Engineer: The target is an anti-sigma factor antagonist.

Target sequence: MSFRVQREGPRVQLSGTVEHASAVAAREALVRALDGLSGEVVLELSGLESASSVSISVLLRVMAEADRRKLELRLESMPRRLFEMARVSGLDSILPIESLSG

Starting nanobody, numbered sequentially rather than by an antibody scheme: QVQLVESGGGSVQPGGSLRLSCVVSGYIFSVKYVGWFRQVPGKGLEWVSGINWKSGTQYYADSVKGRFTISQDNAKNTVYLQMNSLKPEDTAMYYCAAITKSPYSGNIGLYWGKGTQVTVSS

The two are predicted to dock like this:
């Protein structure tokens, strides 16, 4: 697998690479990581190496599921390359980005 | 509480054009951004283009710059995607999505349409 999802309490870590072939699996793994959580959840991104339209779409899909579950999702330690993808797509001021890495 | 309905998909030959429409309705005051996304079965969803709902600022993925144009008609609450110089790799189900932001919690809502198929083949 080209990505990893790890959870410790209300913190979910996504690392590695998310591309077309792994995007569905990554989204499903992240959604499953939300199971049983309530309140504020942090998606920690410092280990995410991909920064593509696919990566952004996976994040948006996971945020929508978190909202459907009444979770308050925050994005921490966003890598600079992924933040630039958010910026060029016009999402940097809309996404709940709490911090950048690097 | 936001609904999106796409239309305008169809089949064309390479080099052809299509215009997609996305009608946005419901509680549109919370909408901050409308985007077009596309998906081939078994693959991930790919962001294509977006527009800031208030400012009208337009954004494009590198793969579509110069060929696609996003626009809005605020009187009709509609976002358009004009797709020119279509290529077989543009074949996908196209979805529009609205991103909302709660003024109270800051939470992001994301609402999707059901999609419209675009097929580009000889």
């Amino acid at each position: 697998m080209s990505f990893r999802v790890q959870r410790e309490g209300p913190r979910v870590q996504l690392s590695g690479t998310v591309e077309h072939a792994s995007a569905v699996a990554a989204r499903e793994a992240l959604v499953r990581a939300l199971d049983g959580l309530s309140g504020e959840v942090v998606l920690e991104l410092s280990g995410l190496e991909s920064a593509s339209s696919v990566s952004i779409s996976v994040l948006l899909r996971v945020m929508a599921e978190a909202d459907r579950r009444k979770l308050e999702l925050r994005l921490e330690s966003m890598p600079r390359r992924l933040f630039e993808m958010a910026r060029v797509s016009g999402l940097d001021s809309i996404l709940p980005i709490e911090s950048l890495s690097g | 509480q936001v609904q999106l309905v796409e239309s305008g998909g169809g089949s064309v030959q390479p080099g052809g054009s299509l215009r997609l429409s996305c009608v946005v309705s419901g509680y549109i005051f919370s909408v901050k951004y409308v985007g077009w996304f596309r998906q081939v079965p078994g693959k991930g969803l790919e962001w294509v283009s977006g527009i800031n709902w208030k400012s009208g600022t337009q954004y494009y993925a590198d793969s579509v710059k110069g060929r696609f144009t996003i626009s809005q008609d605020n009187a009709k609450n509609t976002v358009y995607l004009q797709m020119n110089s279509l290529k077989p790799e543009d074949t996908a189900m196209y979805y529009c999505a609205a991103i909302t932001k709660s003024p109270y919690s800051g939470n992001i809502g994301l609402y999707w349409g059901k999609g419209t198929q675009v097929t580009v083949s000889s």

All structures and binding effects here are predictions, not measurements, and may be mistaken.

The first round combines Tyr33Trp and Tyr59Leu. The binder's Tyr33, in CDR1, hydrogen-bonds to the target's Ser89 backbone and rests against Gly90, Leu91 and Ile94. Its Tyr59, in CDR2, lies on Ser89 and Gly90. Does the mutant bind better?

Analyst: No, it is predicted to be far worse, with no reliable placement on the target. Both hydroxyls disappear and both shapes change, so neither mutation can be singled out.

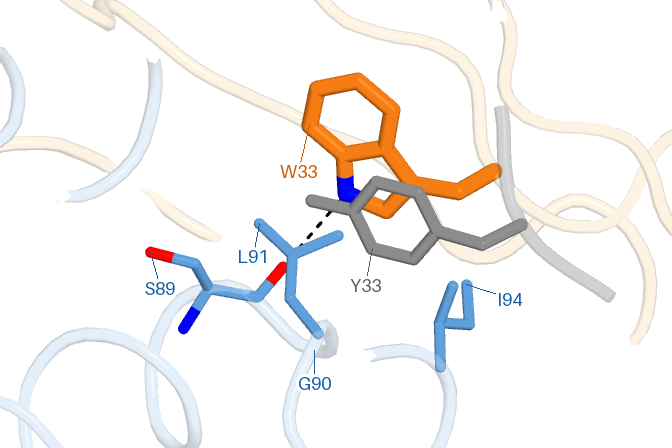
Tyr33Trp beside target Ser89, Gly90, Leu91 and Ile94, with old side chains gray, new ones orange and target residues blue. The close-ups each come from a single predicted structure, whose polar contacts are dashed; a bond that most other predictions lack is treated as absent in the text.

Engineer: Next come Tyr33Glu, Tyr59Pro, Ser105Thr and Leu110Phe. In CDR3, Ser105 grazes the target's Glu72 and Arg74, while Leu110 sits against Leu60, Arg61 and Ala64. What is the expected outcome?

Analyst: Probably greatly diminished binding; no convincing complex emerges. Losing both tyrosines is a plausible cause, though the mutations are confounded.

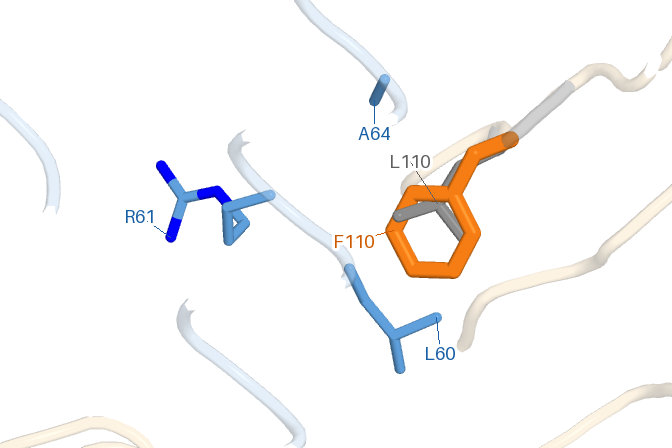
Leu110Phe, overlaid on the earlier pose, near target Leu60, Arg61 and Ala64.

Engineer: Is complex formation favoured by Tyr33Gly alone, removing the side chain that reaches the target's Ser89 and Leu91?

Analyst: Strongly disfavoured in the prediction, which finds no dependable pose. Glycine supplies neither ring nor hydroxyl, suggesting that this tyrosine anchors the interface.

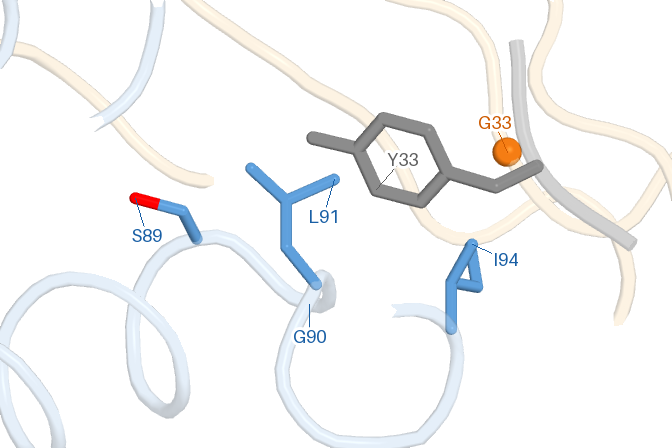
Tyr33Gly with target Ser89, Gly90, Leu91 and Ile94.

Engineer: Should I expect Tyr33Arg, facing that same target loop, to leave binding intact or change it?

Analyst: Expect a large change for the worse, again without a credible pose. Arginine can donate hydrogen bonds, but its flexible, charged side chain probably suits Leu91 and Ile94 poorly.

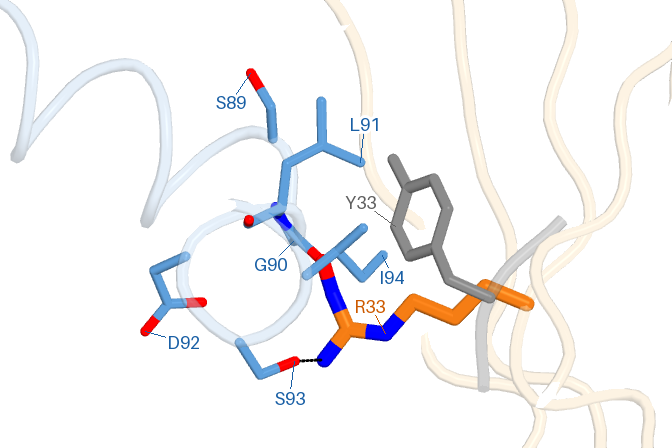
Tyr33Arg beside target residues Ser89 through Ile94.

Engineer: Ile108, in CDR3, touches the target's Met63, Ile94 and Pro96, and Leu110 lies along the Leu60 helix. Do Ile108Met and Leu110Ile improve binding?

Analyst: No, predicted binding is about the same, so the starting design remains the incumbent. Met108 meets the target's Met63, Leu95 and Pro96, and Ile110 meets Leu60, Met63 and Ala64. A few contacts elsewhere lapse. These hydrophobic swaps seem merely to rearrange the packing.

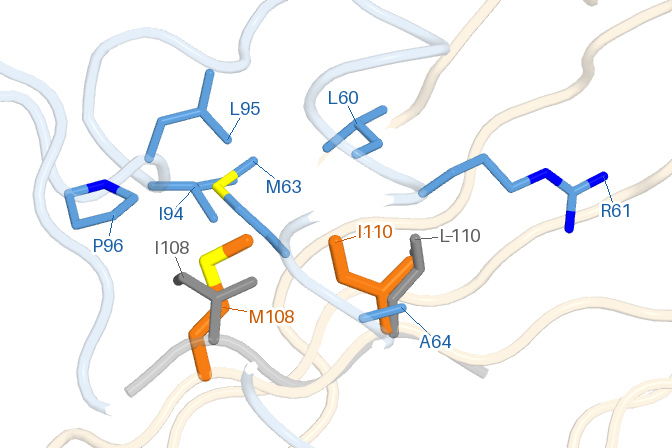
Ile108Met and Leu110Ile near target Leu60, Met63, Ala64 and Ile94 through Pro96.

Engineer: What is expected from Asn107Gly? This CDR3 asparagine only brushes the target's Asp67, Leu71, Glu72 and Arg74.

Analyst: Probably improved binding, and this becomes the incumbent. Gly107 just skims Asp67, so contacts don't explain the gain. Glycine may let the loop bend more comfortably.

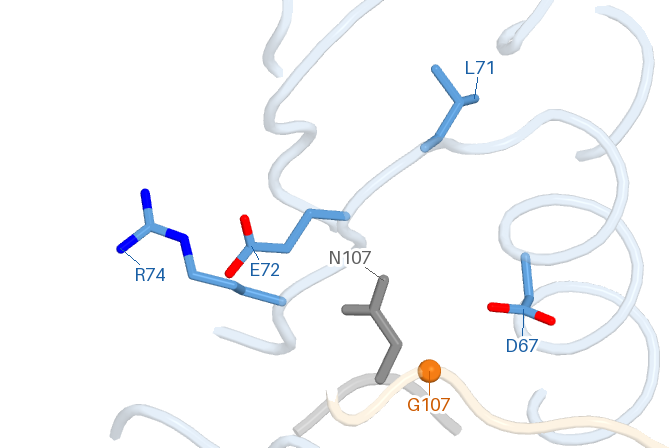
Asn107Gly near target Asp67, Leu71, Glu72 and Arg74.

Engineer: In this incumbent, neither Ser105 nor Gly106 keeps hold of the target. Do Ser105Thr and Gly106Thr favour the complex?

Analyst: They are predicted to favour it, and both carry forward. Thr105 hydrogen-bonds to the target's Asp67 and touches Lys70 and Glu72. Thr106 bonds to Glu72 through backbone and side chain. The binder's Ser102 now bonds to Asp67 and Tyr104 leans on Lys70, though Lys101 and Ile108 release Ile94. Hydroxyls pairing with carboxylates plausibly explain the gain, but neither mutation earns sole credit.

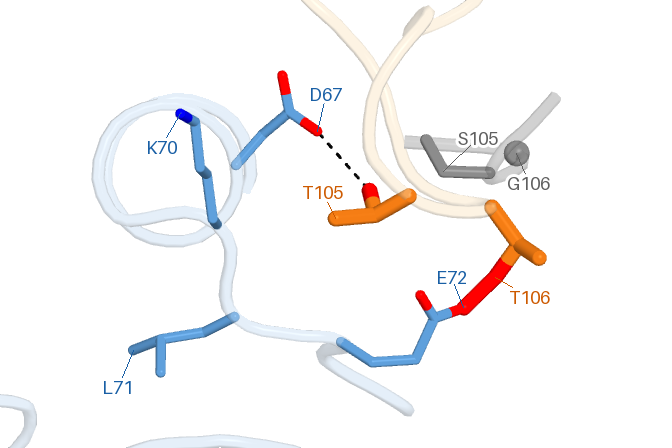
Ser105Thr and Gly106Thr with target Asp67, Lys70, Leu71 and Glu72.

Engineer: Tyr33 still bonds to the target's Ser89 and covers Gly90, Leu91 and Ile94. Does Tyr33Leu leave binding intact?

Analyst: It changes predicted binding for the worse. Leu33 keeps Leu91 and Ile94 but loses Gly90 and the hydrogen bond. CDR3 also gives up its Asp67 bonds while regaining contact around Ile94. Hydrophobicity alone appears insufficient.

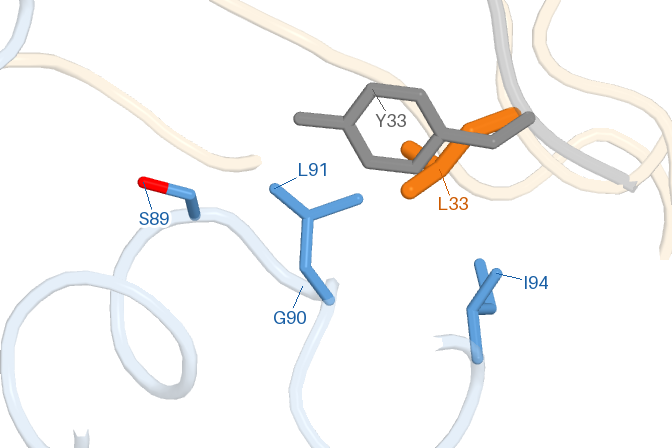
Tyr33Leu against target Ser89, Gly90, Leu91 and Ile94.

Engineer: Is binding better with Tyr59Ile and Ile99Tyr? Tyr59 covers the target's Ser89 and Gly90, and Ile99, in CDR3, touches Leu60.

Analyst: No, far worse by prediction, with no trustworthy pose. Branched isoleucine may fit poorly where a flat ring lay, or tyrosine may crowd position 99.

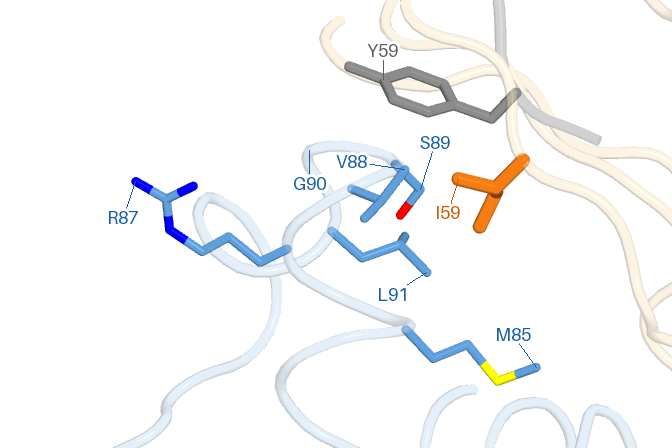
Tyr59Ile near target Met85 and Arg87 through Leu91.

Engineer: What should come of Ile28Thr in CDR1 and Gln58Thr in CDR2? Neither original residue consistently touches the target.

Analyst: Probably unchanged binding. The threonines make no lasting contact either, which likely explains it. The incumbent stays.

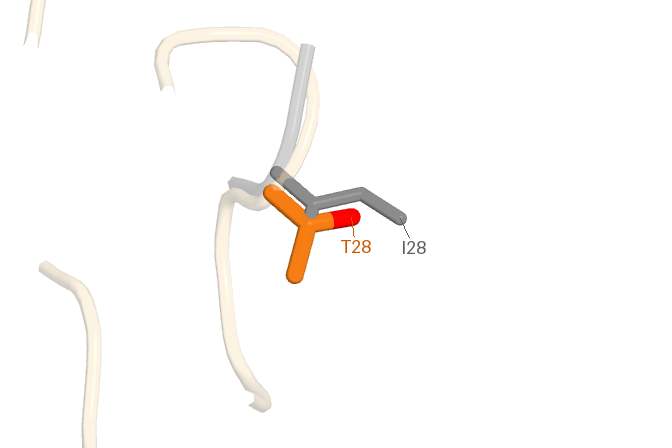
Ile28Thr, with no target residue close enough to draw.

Engineer: Thr106 both hydrogen-bonds to and rests on the target's Glu72. Does Thr106Ser favour or disfavour the complex?

Analyst: Neither; predicted formation is essentially unaffected, and threonine stays. Serine loses the packing but preserves the backbone and side-chain bonds, so the methyl group looks dispensable.

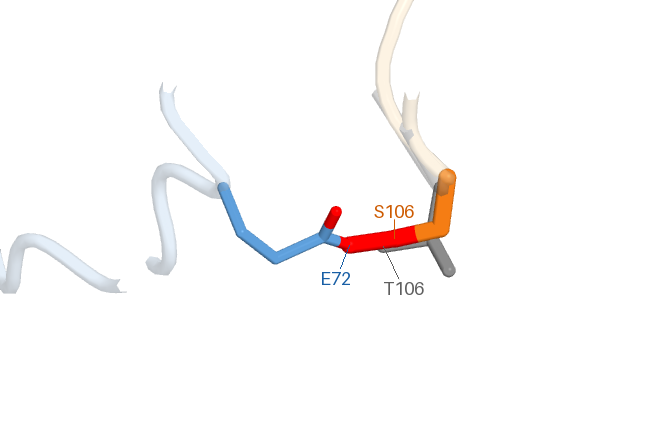
Thr106Ser beside target Glu72.

Engineer: Would Tyr33His with Ile108Gln change binding? Tyr33 holds the target's Ser89 loop, while Ile108 now touches only Met63.

Analyst: Yes, the computed change is for the worse. His33 retains Leu91 and Ile94 but misses Gly90 and the Ser89 bond, even as the binder's Gln108 and Ile99 gain Ile94. The shorter ring is a likely cause, though it isn't isolated.

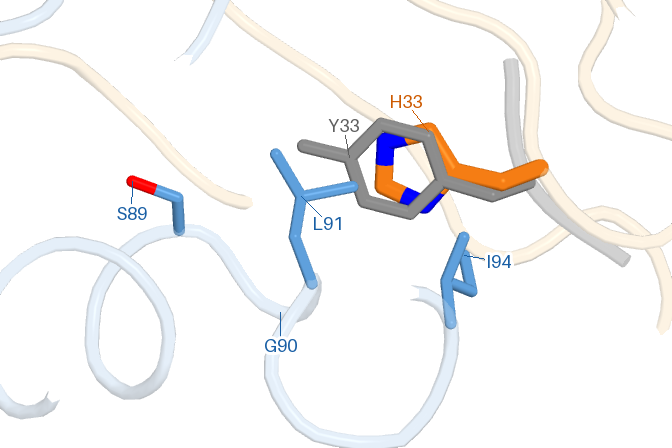
Tyr33His with target Ser89, Gly90, Leu91 and Ile94.

Engineer: Gly109 scarcely reaches the target's Asp67, and Leu110 contacts Leu60, Arg61 and Ala64. Do Gly109Phe and Leu110Phe give better binding?

Analyst: No, the prediction is far worse. Phe109 presses on Asp67, and Phe110 on Leu60, Met63 and Ala64. The binder loses Ser102's bond to Asp67, Ile99's contact with Leu60, and a backbone bond from framework Trp47 to Ser53. The added bulk may push it out of position.

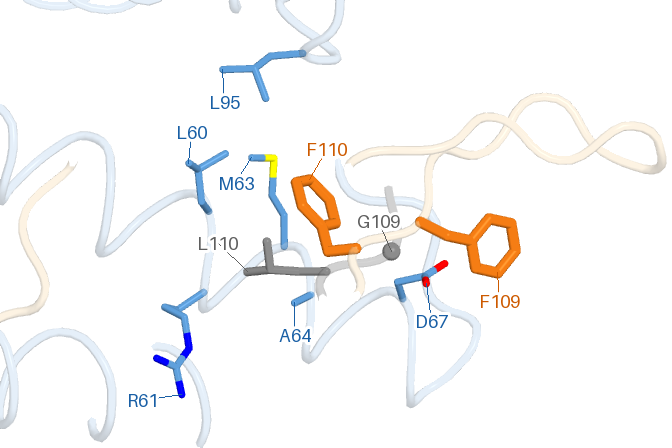
Gly109Phe and Leu110Phe near target Leu60, Arg61, Met63, Ala64 and Asp67.

Engineer: What is expected of Tyr33Lys, Tyr59Phe, Ser102Arg and Thr105Leu together? The tyrosines flank the target's Ser89, and Ser102 and Thr105 bond to its Asp67.

Analyst: Probably much weaker binding, with no settled pose. Hydroxyls vanish from both patches at once. Earlier losses at position 33 make lysine suspect, but blame can't be apportioned.

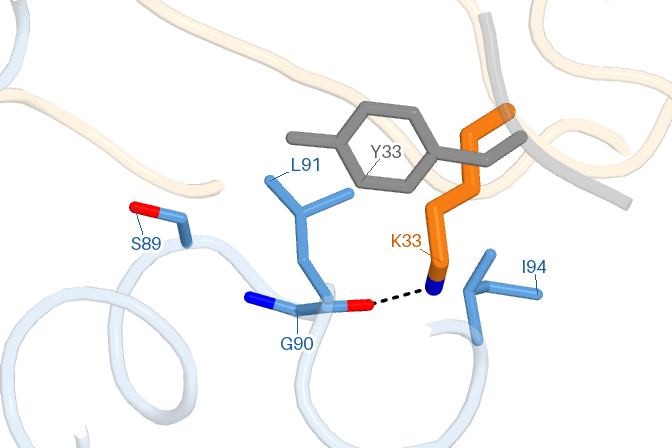
Tyr33Lys facing target Ser89, Gly90, Leu91 and Ile94.

Engineer: Now Ile28Thr, Lys32Asn, Ile108His and Gly109Lys. Ile28 is clear of the target, Lys32 in CDR1 grazes Ile94, Ile108 touches Met63, and Gly109 brushes Asp67. Is the complex favoured?

Analyst: Favoured, according to the prediction, and all four enter the incumbent. His108 nestles against the target's Met63 and Ile94 and hydrogen-bonds to the Ile94 backbone. Thr28 and Asn32 make no stable contact, and Lys109 only skims Asp67. The binder's Ile99 shifts from Leu60 to Ile94, and Leu110 releases Arg61. Histidine's mix of packing and polarity may explain the gain, but no variant isolates it.

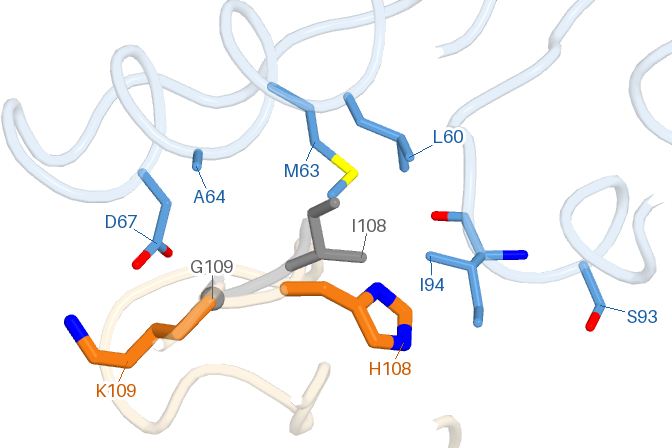
Ile108His and Gly109Lys near target Leu60, Met63, Ala64, Asp67, Ser93 and Ile94.

Engineer: Ser102 hydrogen-bonds to the target's Asp67. Should I expect Ser102Phe to preserve binding or change it?

Analyst: Expect a change for the worse. Phe102 finds no regular partner, and Thr105 loses Asp67, Lys70 and Glu72. The small serine seems to help seat its neighbours.

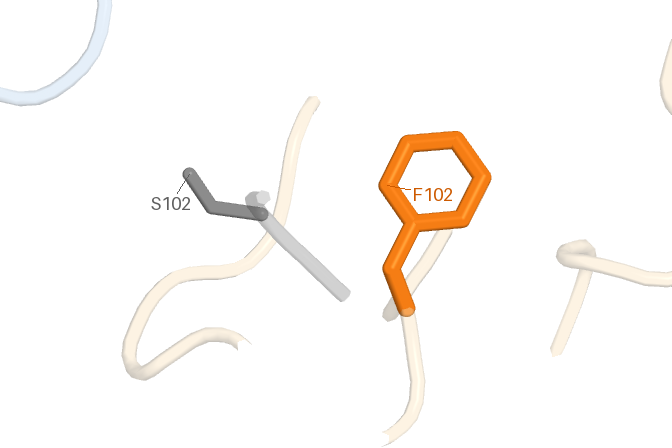
Ser102Phe, with the old binder overlaid on the new pose and no target residue near enough to draw.

Engineer: Does the binder do better with Tyr59Ser and Ser102Lys, replacing the ring over the target's Ser89 and Gly90 and a hydroxyl on its Asp67?

Analyst: No, predicted binding is far worse. Ser59 bonds to the Ser89 backbone and Lys102 forms a salt bridge with Asp67. However, Gly90 is uncovered, Thr105 loses Asp67 and Lys70, and framework Gly44 loses a bond to His20. The new polar contacts apparently cannot repay the disrupted fit.

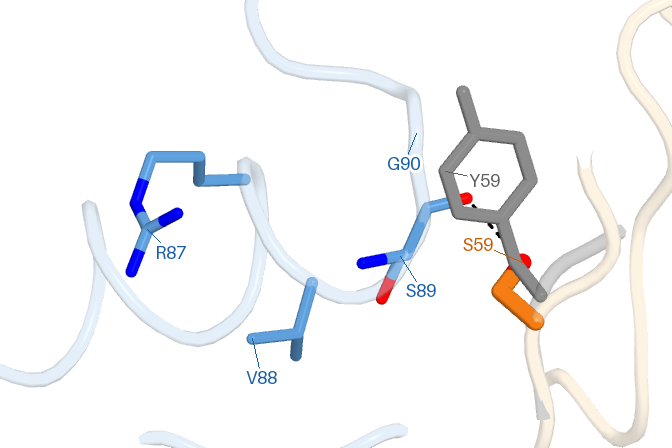
Tyr59Ser beside target Arg87, Val88, Ser89 and Gly90.

Engineer: What is the expected outcome of Thr106Pro, where backbone and hydroxyl both bond to the target's Glu72?

Analyst: Probably diminished binding. Pro106 loses Glu72 and merely grazes Asp67, while Ser102 and Thr105 lose their Asp67 bonds. Unlike serine, proline lacks both a hydroxyl and a backbone NH, and it may also distort the loop.

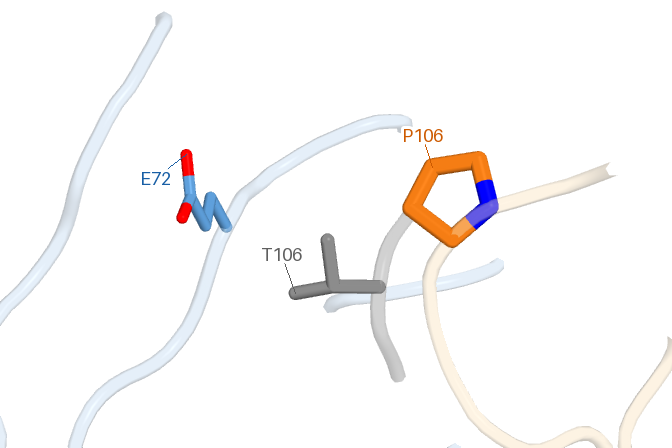
Thr106Pro beside target Glu72.

Engineer: Does Tyr33Phe favour the complex? It removes only the hydroxyl that bonds to the target's Ser89 backbone.

Analyst: The complex is predicted to be disfavoured. Phe33 still covers Gly90, Leu91 and Ile94, but the bond is gone, and the binder's Trp47 loses Met85 and a backbone bond to Ser53. The hydroxyl itself therefore seems to matter.

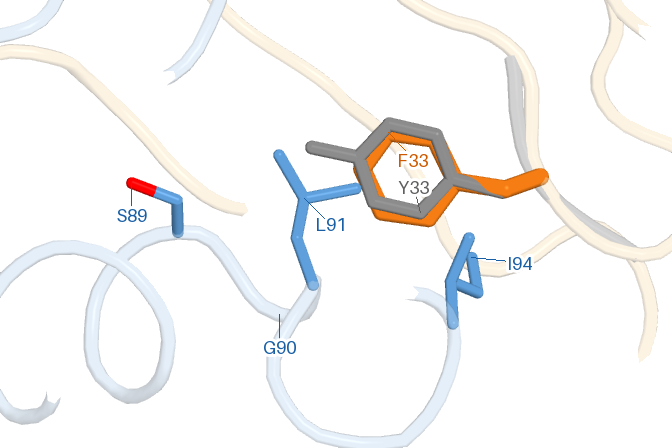
Tyr33Phe against target Ser89, Gly90, Leu91 and Ile94.

Engineer: Which design is best overall?

Analyst: The incumbent, carrying Ile28Thr, Lys32Asn, Ser105Thr, Gly106Thr, Asn107Gly, Ile108His and Gly109Lys. It is predicted to bind far better than the starting design, with a confidently modelled interface.

Final sequence: QVQLVESGGGSVQPGGSLRLSCVVSGYTFSVNYVGWFRQVPGKGLEWVSGINWKSGTQYYADSVKGRFTISQDNAKNTVYLQMNSLKPEDTAMYYCAAITKSPYTTGHKLYWGKGTQVTVSS

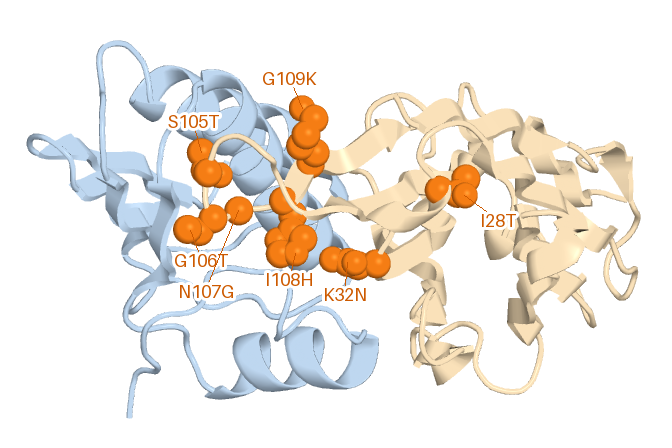
The final complex, with target pale blue, binder pale orange and side chains differing from the start as orange spheres.

Engineer: What does this target want from a binder?

Analyst: The predictions favour tyrosine at binder position 33, with its ring on the target's Gly90, Leu91 and Ile94 and its hydroxyl on the Ser89 backbone. They also support keeping Tyr59, although it is only ever changed alongside other residues.

In CDR3, they favour small hydroxyl side chains at 102, 105 and 106 facing the target's Asp67 and Glu72, glycine at 107, and an aliphatic residue at 110 against Leu60 and Ala64. Histidine at 108, by Met63 and Ile94, is promising but unproven alone. The binder's framework Phe37 and Lys43 through Trp47 carry the rest of the interface, around the target's His20, Ser53 and Ser57; they are never varied.

The predictions argue against replacing Tyr33, putting bulky residues at 102 or proline at 106, and pairing phenylalanines at 109 and 110.